# Designing a minibinder against a bacterial RNase H type-1 domain-containing protein

Target sequence: MQTKQNHKIIIYTDGGARGNPGPAAIGAVIGDPSNKLGASKTYAETIGKTTNNVAEYKAVIMAIKKAEELFGKAKAKETEIEIRSDSELLVKQQKGEYKIKEESLKKLSAEIGVLKQNFKEISFVAIRREKNKEADKLVNQALDA

Starting binder: SLEDVERLERNINSLLMAFEYFFEEYIKARKAGDEEEARALKKLLMKIVIMIIGNVIELEKEKREYAAELAQQ

In silico complex, binder last:
């Protein structure tokens, strides 16, 4: 059965803690620029006390899992995901440019490695914090709730 | 394409790193007598191996196609 050209989805993620470590939350904005409705899906949750870097990684994991749930397994295998994060460390680590030394981040990176196989491709792009306002707002709202 | 070769190589490396991590966790679970955790980790490790094999097969096909394209130029 022939399929259409690859479907590409842009996802903004953010994770943060108040204190490092401190109470933390994660947020994700899953958009489909080619979607006729143009509506994005947003997700946010608290994750307890942890570090900023762990929160950033958990935000990516949540976003990938929610995207698979939204599209279904068959559609996900045809979908390219671009994760946009304001964590330069996370992006460089996921691109293989930086080594991951902390055990907790190694675990989360291993989980991402497995999750990536559910999609045609998952890529990572570092963006400025000013470009990540909606995801940041979700994190702060979760923490303030 | 060369981009596809490089992507597949990154995927394989990510899966190897995931395998290494979860294998150590599996050994720890076995030593602790945590049979439920050990069983779950064994299942995950087998899934990772299958994913690695699939990526390696695709990588070899992509390398052959790229080499054939260069030979035709």
């Amino acid at each position: 059965m022939q399929t259409k050209q690859n479907h590409k989805i842009i996802i903004y993620t953010d994770g943060g803690a108040r204190g490092n470590p401190g109470p933390a939350a994660i947020g994700a904005v899953i958009g489909d620029p080619s979607n006729k409705l143009g509506a994005s899906k947003t997700y946010a949750e608290t994750i307890g006390k942890t570090t900023n870097n762990v929160a950033e990684y958990k935000a990516v994991i949540m976003a990938i899992k929610k995207a698979e749930e939204l599209f279904g397994k068959a559609k996900a295998k045809e979908t390219e995901i671009e994760i946009r994060s304001d964590s330069e460390l996370l992006v460089k680590q996921q691109k293989g440019e930086y080594k991951i030394k902390e055990e907790s981040l190694k675990k989360l990176s291993a989980e991402i490695g497995v999750l990536k196989q559910n999609f045609k491709e998952i890529s990572f792009v570092a963006i400025r914090r000013e470009k990540n306002k909606e995801a940041d707002k979700l994190v702060n709202q979760a923490l303030d709730a | 394409s060369l981009e596809d070769v490089e992507r597949l190589e990154r995927n394989i490396n990510s899966l190897l790193m995931a395998f290494e991590y979860f294998f150590e966790e599996y050994i720890k679970a076995r030593k602790a007598g945590d049979e439920e955790e050990a069983r779950a980790l064994k299942k995950l490790l087998m899934k990772i191996v299958i994913m690695i094999i699939g990526n390696v097969i695709e990588l070899e096909k992509e390398k052959r196609e790229y080499a054939a394209e260069l030979a035709q130029q």

All structures and outcomes here were predicted by computation, and no binding was measured in an experiment.

## Binder helix 1 against the target's helical face

The first variant, S14A+L15N, was far inferior to the starting sequence by the score. In binder helix 1, S14 had grazed the target's G113 and K116, and L15 had rested against its Q117. The variant had no dependable pose. Asparagine is shorter and more polar than leucine and may have covered Q117 poorly, although the two swaps could not be judged separately.

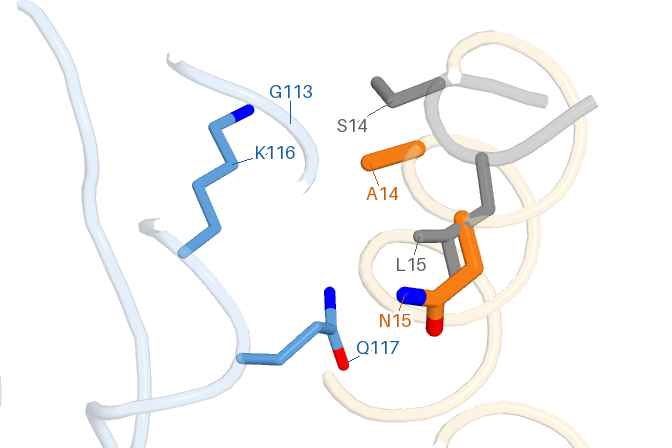
S14A+L15N is shown near target G113, K116 and Q117, with old side chains in gray, new ones in orange and target residues in blue. Only one of the repeated predictions is pictured each time, with dashes for its possible hydrogen bonds; the discussion ignores those that don't recur across predictions.

A18Q+Y21A also fell far below the parent sequence, the best design so far. Binder A18 had sat against target A110, while Y21 had spanned K106, K107 and A110. No reliable complex was predicted. Glutamine could have crowded a close fit between two alanines, and removing the tyrosine ring could have left a gap.

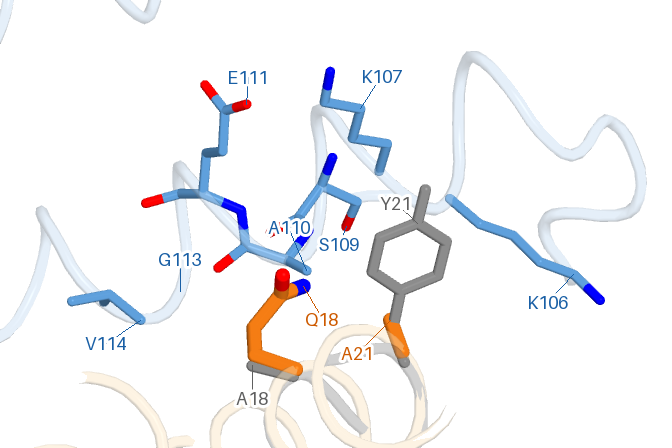
A18Q+Y21A is overlaid on the parent's pose, near target K106, K107, A110 and V114.

By the score, R7N+Y21D was far inferior. Binder R7 had lain against E121 on a target strand, and with both swaps present the binder's placement became uncertain. Aspartate might seem to suit the target lysines near position 21, but it offers little nonpolar surface, and target E103 was also nearby. The shorter side chain at 7 may have contributed too.

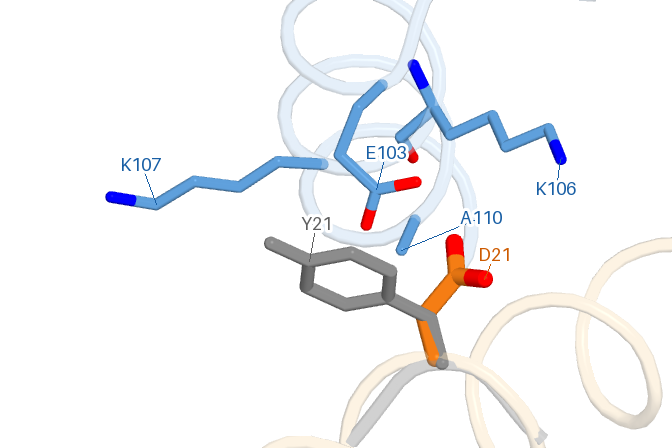
Y21D is overlaid on the parent's pose beside target E103, K106, K107 and A110.

L15Q+F22E scored far below the parent as well. Binder L15 had packed against target Q117 and F22 against A110, and the variant yielded no trustworthy pose. Both swaps made a hydrophobic contact residue polar. Glutamate seemed a particularly poor neighbor for A110, whose methyl group cannot compensate a charge.

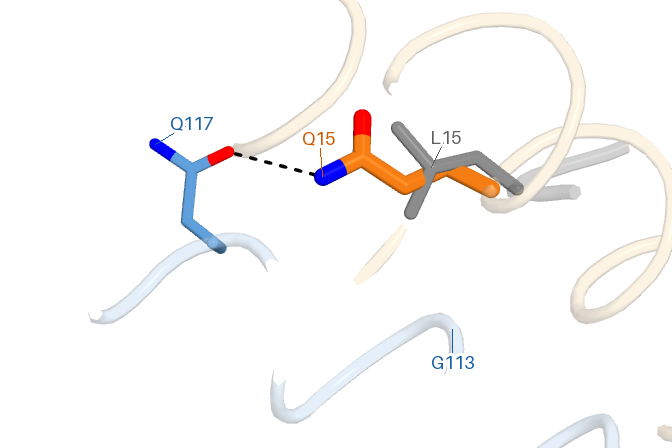
L15Q is shown beside target G113 and Q117.

## Both binder helices around target A110, V114 and Q117

N11A+M51F left the score about level, and the parent was retained. Binder position 11 only brushed target Q117, whether as asparagine or alanine. In helix 2, M51 had touched both V114 and Q117 of the target, whereas F51 kept only Q117. This suggested that the methionine's contact with V114 was dispensable.

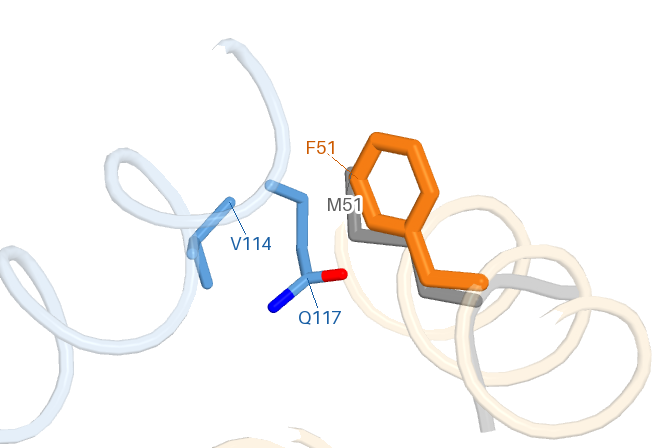
M51F is shown with target V114 and Q117.

Y21F+F22A proved inferior by the score. Binder F21 lay against target I100, K106 and S109 instead of K106, K107 and A110, and A22 scarcely reached A110. The pose shifted, and binder E24 and E37 formed salt bridges with target K106 and K107, respectively. Those new charge pairs apparently did not make up for the loosened packing around A110.

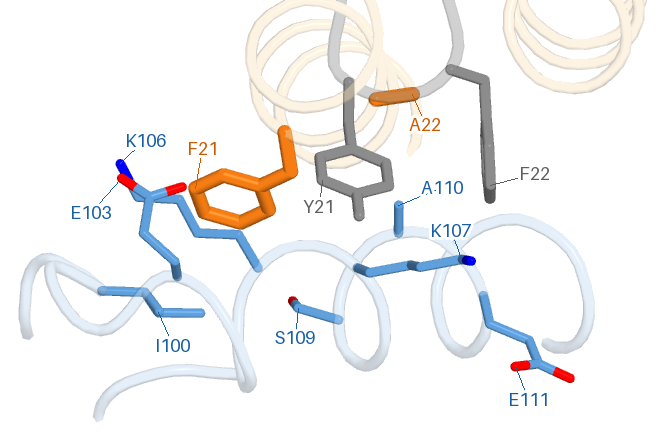
Y21F+F22A is shown among target I100, K106, K107, S109 and A110.

The single swap I48F was inferior to the parent. I48, in binder helix 2, had packed against target V114, and with phenylalanine the complex could not be placed reliably. Both side chains are hydrophobic, so shape was the likely problem: a large, flat ring may not have fitted where branched isoleucine did.

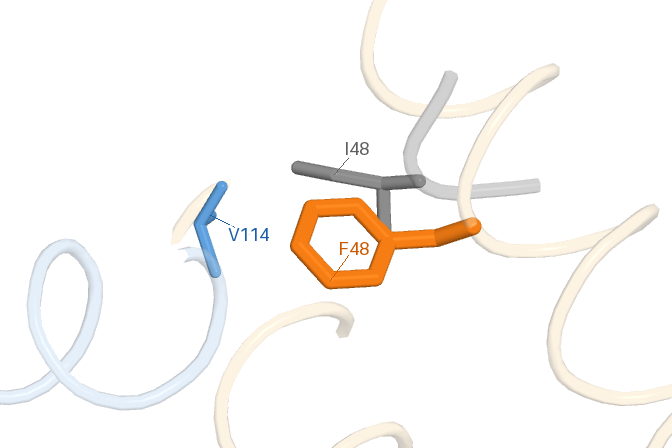
I48F is shown opposite target V114.

With R10V+N11S, the score was again inferior. Binder R10 had lacked a consistent partner, while V10 touched target K95. S11 formed a hydrogen bond to target Q117, which N11 had only skimmed. The added contacts did not explain the decline, though valine's weak preference for helices may have mattered.

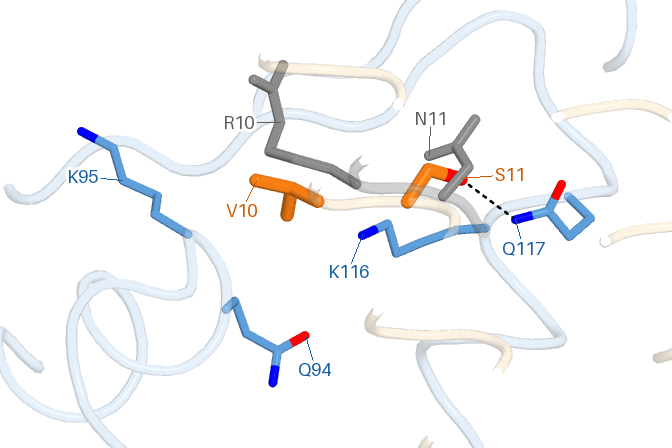
R10V+N11S is shown near target Q94, K95, K116 and Q117.

F22I, made alone, came out inferior by the score. The phenylalanine in binder helix 1 had covered target A110, and the isoleucine variant had no well-defined pose. Hydrophobicity alone was evidently insufficient here. An aromatic ring probably supplied reach and a flat surface that isoleucine lacked.

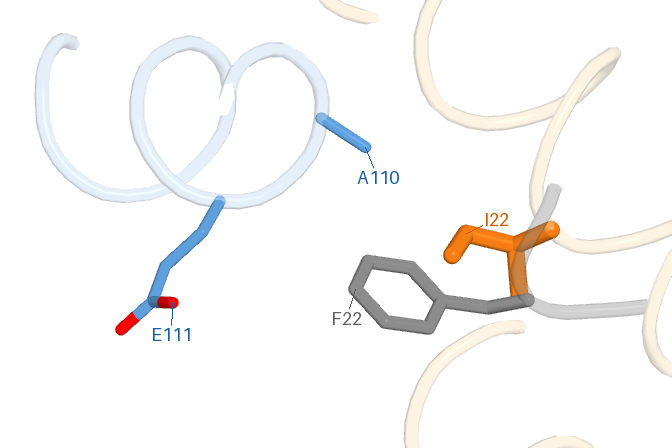
F22I is shown next to target A110 and E111.

## Binder helix 1 from target E103 to E121

N11R+Y21L was far inferior to the parent by the score. Binder N11 had made only glancing contact with target Q117, Y21 had lain across K106, K107 and A110, and the new pose was unreliable. Arginine would have brought positive charge near target K116 and K120, but a poor fit of leucine at 21 was also possible.

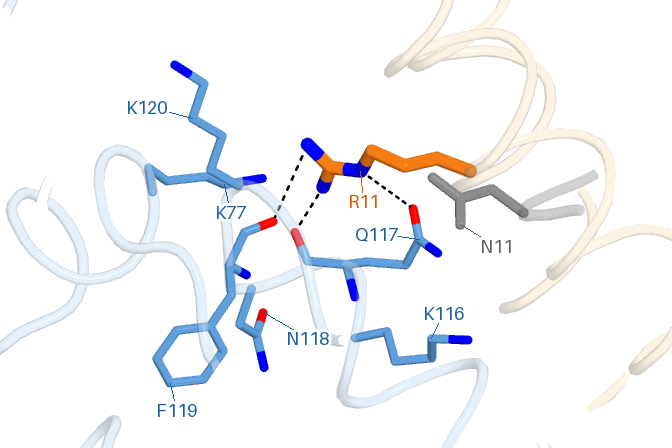
N11R is shown near target K116, Q117, N118 and K120.

The score placed L15Y+N55K far below the parent. Both original residues had met target Q117, L15 by packing from binder helix 1 and N55 by a hydrogen bond from helix 2. No credible pose remained. Tyrosine may have been too bulky, and lysine cannot reproduce an amide's ability to both donate and accept hydrogen bonds.

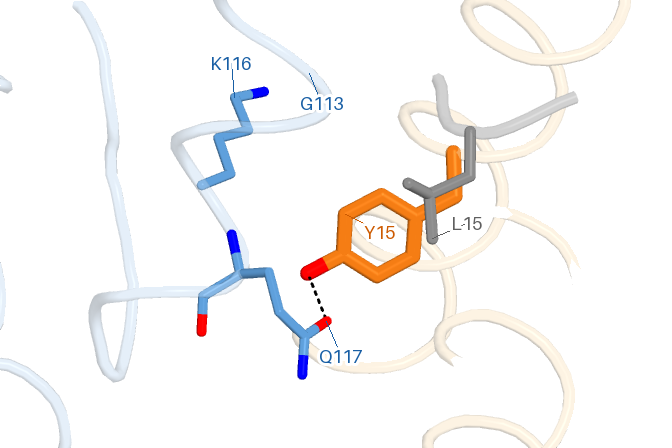
L15Y is shown facing target G113, K116 and Q117.

R7V+Y21K likewise proved far inferior. The parent had used R7 against target E121 and Y21 against the patch around A110, whereas the variant's docking was uncertain. Valine removed a long, positive side chain from beside a glutamate, and lysine added positive charge near target K106 and K107. Either could have been costly.

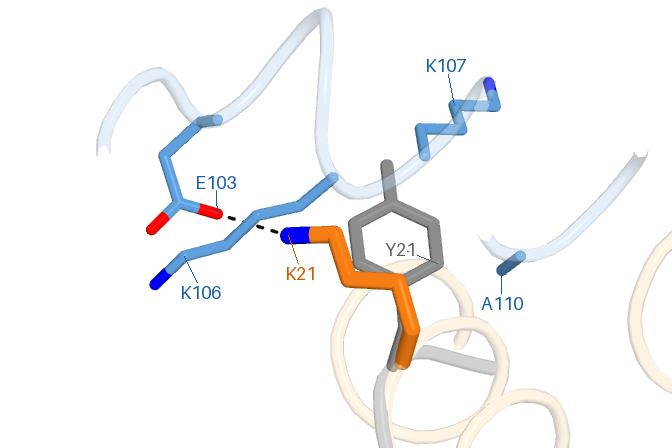
Y21K is shown with target E103, K106, K107 and A110.

L15A+Y21R was inferior by the score. Binder A15 still touched target Q117. R21 kept the contact with A110 and formed a salt bridge with target E103, but lost the packing on K106 and K107. Elsewhere, binder N11 gained hydrogen bonds through its backbone to Q117 and to the backbone of K120, and F22 reached target E111. These gains may have been outweighed by thinner packing at 15 and 21.

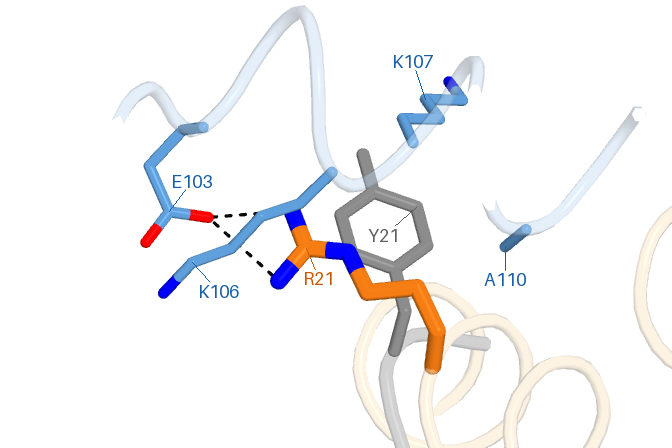
Y21R is shown with target E103, K106, K107 and A110.

## The contacts around target A110 and K116

F22Y+V56I was superior by the score and became the parent sequence. Binder Y22 packed against target A110 as F22 had, while position 56 in helix 2 had no persistent target contact before or after. The contacts therefore left the gain unexplained. Tyrosine preserved the ring and added a hydroxyl, and isoleucine may have helped the binder's own fold.

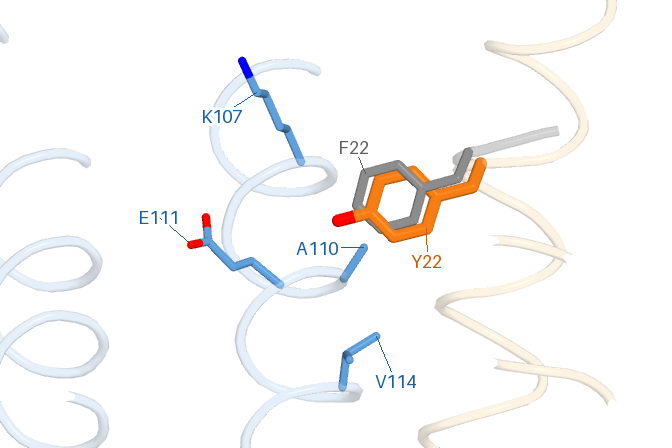
F22Y is shown near target K107, A110, E111 and V114.

Added to that parent, S14D+Y21V scored as superior, and both swaps were carried forward. Binder S14 had by then formed a hydrogen bond to target K116, and D14 replaced it with a salt bridge. V21 kept contact with target K107 and A110 but gave up K106. Binder N11 now packed against Q117, and E24 replaced E25 as the like charge near target E103. The new charge pair was a plausible source of the gain, although compact valine may also have helped seat the helix.

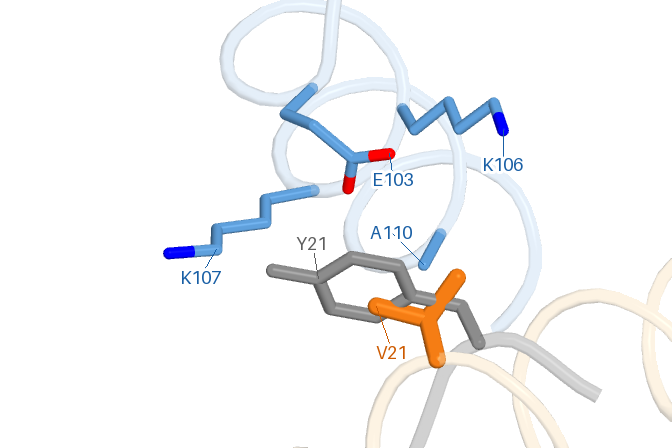
Y21V is shown against target E103, K106, K107 and A110.

N11L, on its own, was superior to the updated parent by the score and was kept. Binder N11 had packed only against target Q117. L11 packed against both K116 and Q117, and its backbone formed a hydrogen bond to Q117. Binder R7 gained packing with target K120 and D14 with K116, although E25 again approached E103. Leucine probably suited this site because the stems of lysine and glutamine offer nonpolar surface beneath their polar tips.

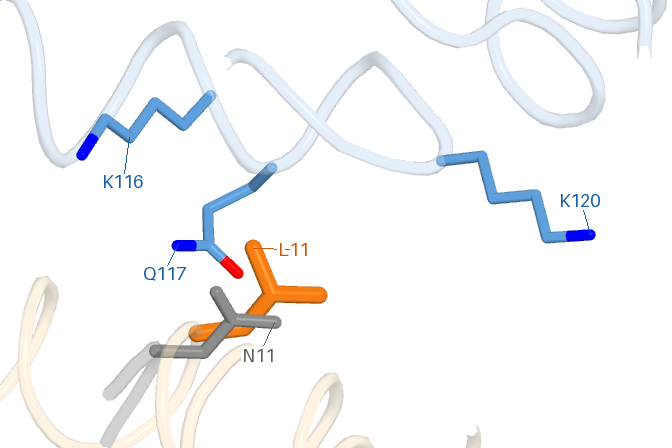
N11L is shown beside target K116, Q117 and K120.

## The interface as a whole

The best design combined N11L+S14D+Y21V+F22Y+V56I. It was far superior to the starting binder by the score, and its interface was predicted with confidence.

Its sequence: SLEDVERLERLINDLLMAFEVYFEEYIKARKAGDEEEARALKKLLMKIVIMIIGNIIELEKEKREYAAELAQQ

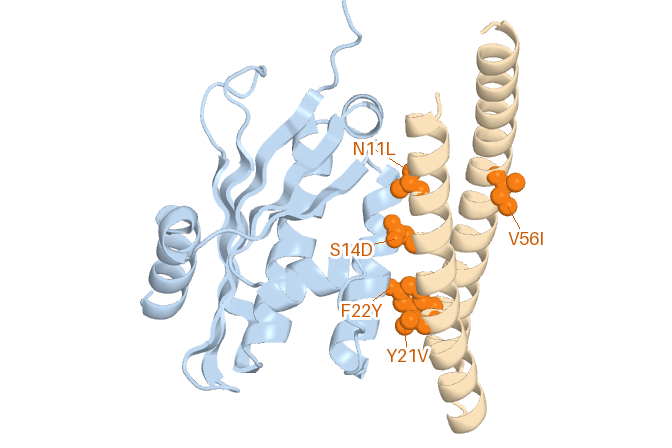
The whole complex is shown with the target in pale blue, the binder in pale orange and the side chains changed from the start as orange spheres.

The predictions favored a binder that laid nonpolar side chains along the target's helical face from K106 to Q117. Around target A110, the best design had a small A18, a compact V21 and an aromatic Y22, which in that complex also formed a hydrogen bond to the backbone of E111. Target V114 was met by the branched I48. Q117 was surrounded by binder L11, L15 and M51, with a hydrogen bond from N55, and position 51 appeared to tolerate a ring.

Complementary charges bordered this packing. Binder D14 paired with target K116, R10 with E121 and E25 with K107, while R7 lay against K120 and E121. Like charges remained between binder E3 and target E80, and between binder E25 and target E103.

The clearest swaps to avoid were phenylalanine at 48 and isoleucine at 22, each unfavorable alone. Paired swaps also argued, less directly, against polar or bulky residues at 15, charged residues at 21, and replacing A18, R7 or N55. Overall, the predictions favored well-fitted packing around target A110, V114 and Q117, and extra salt bridges did not rescue variants that gave up part of it.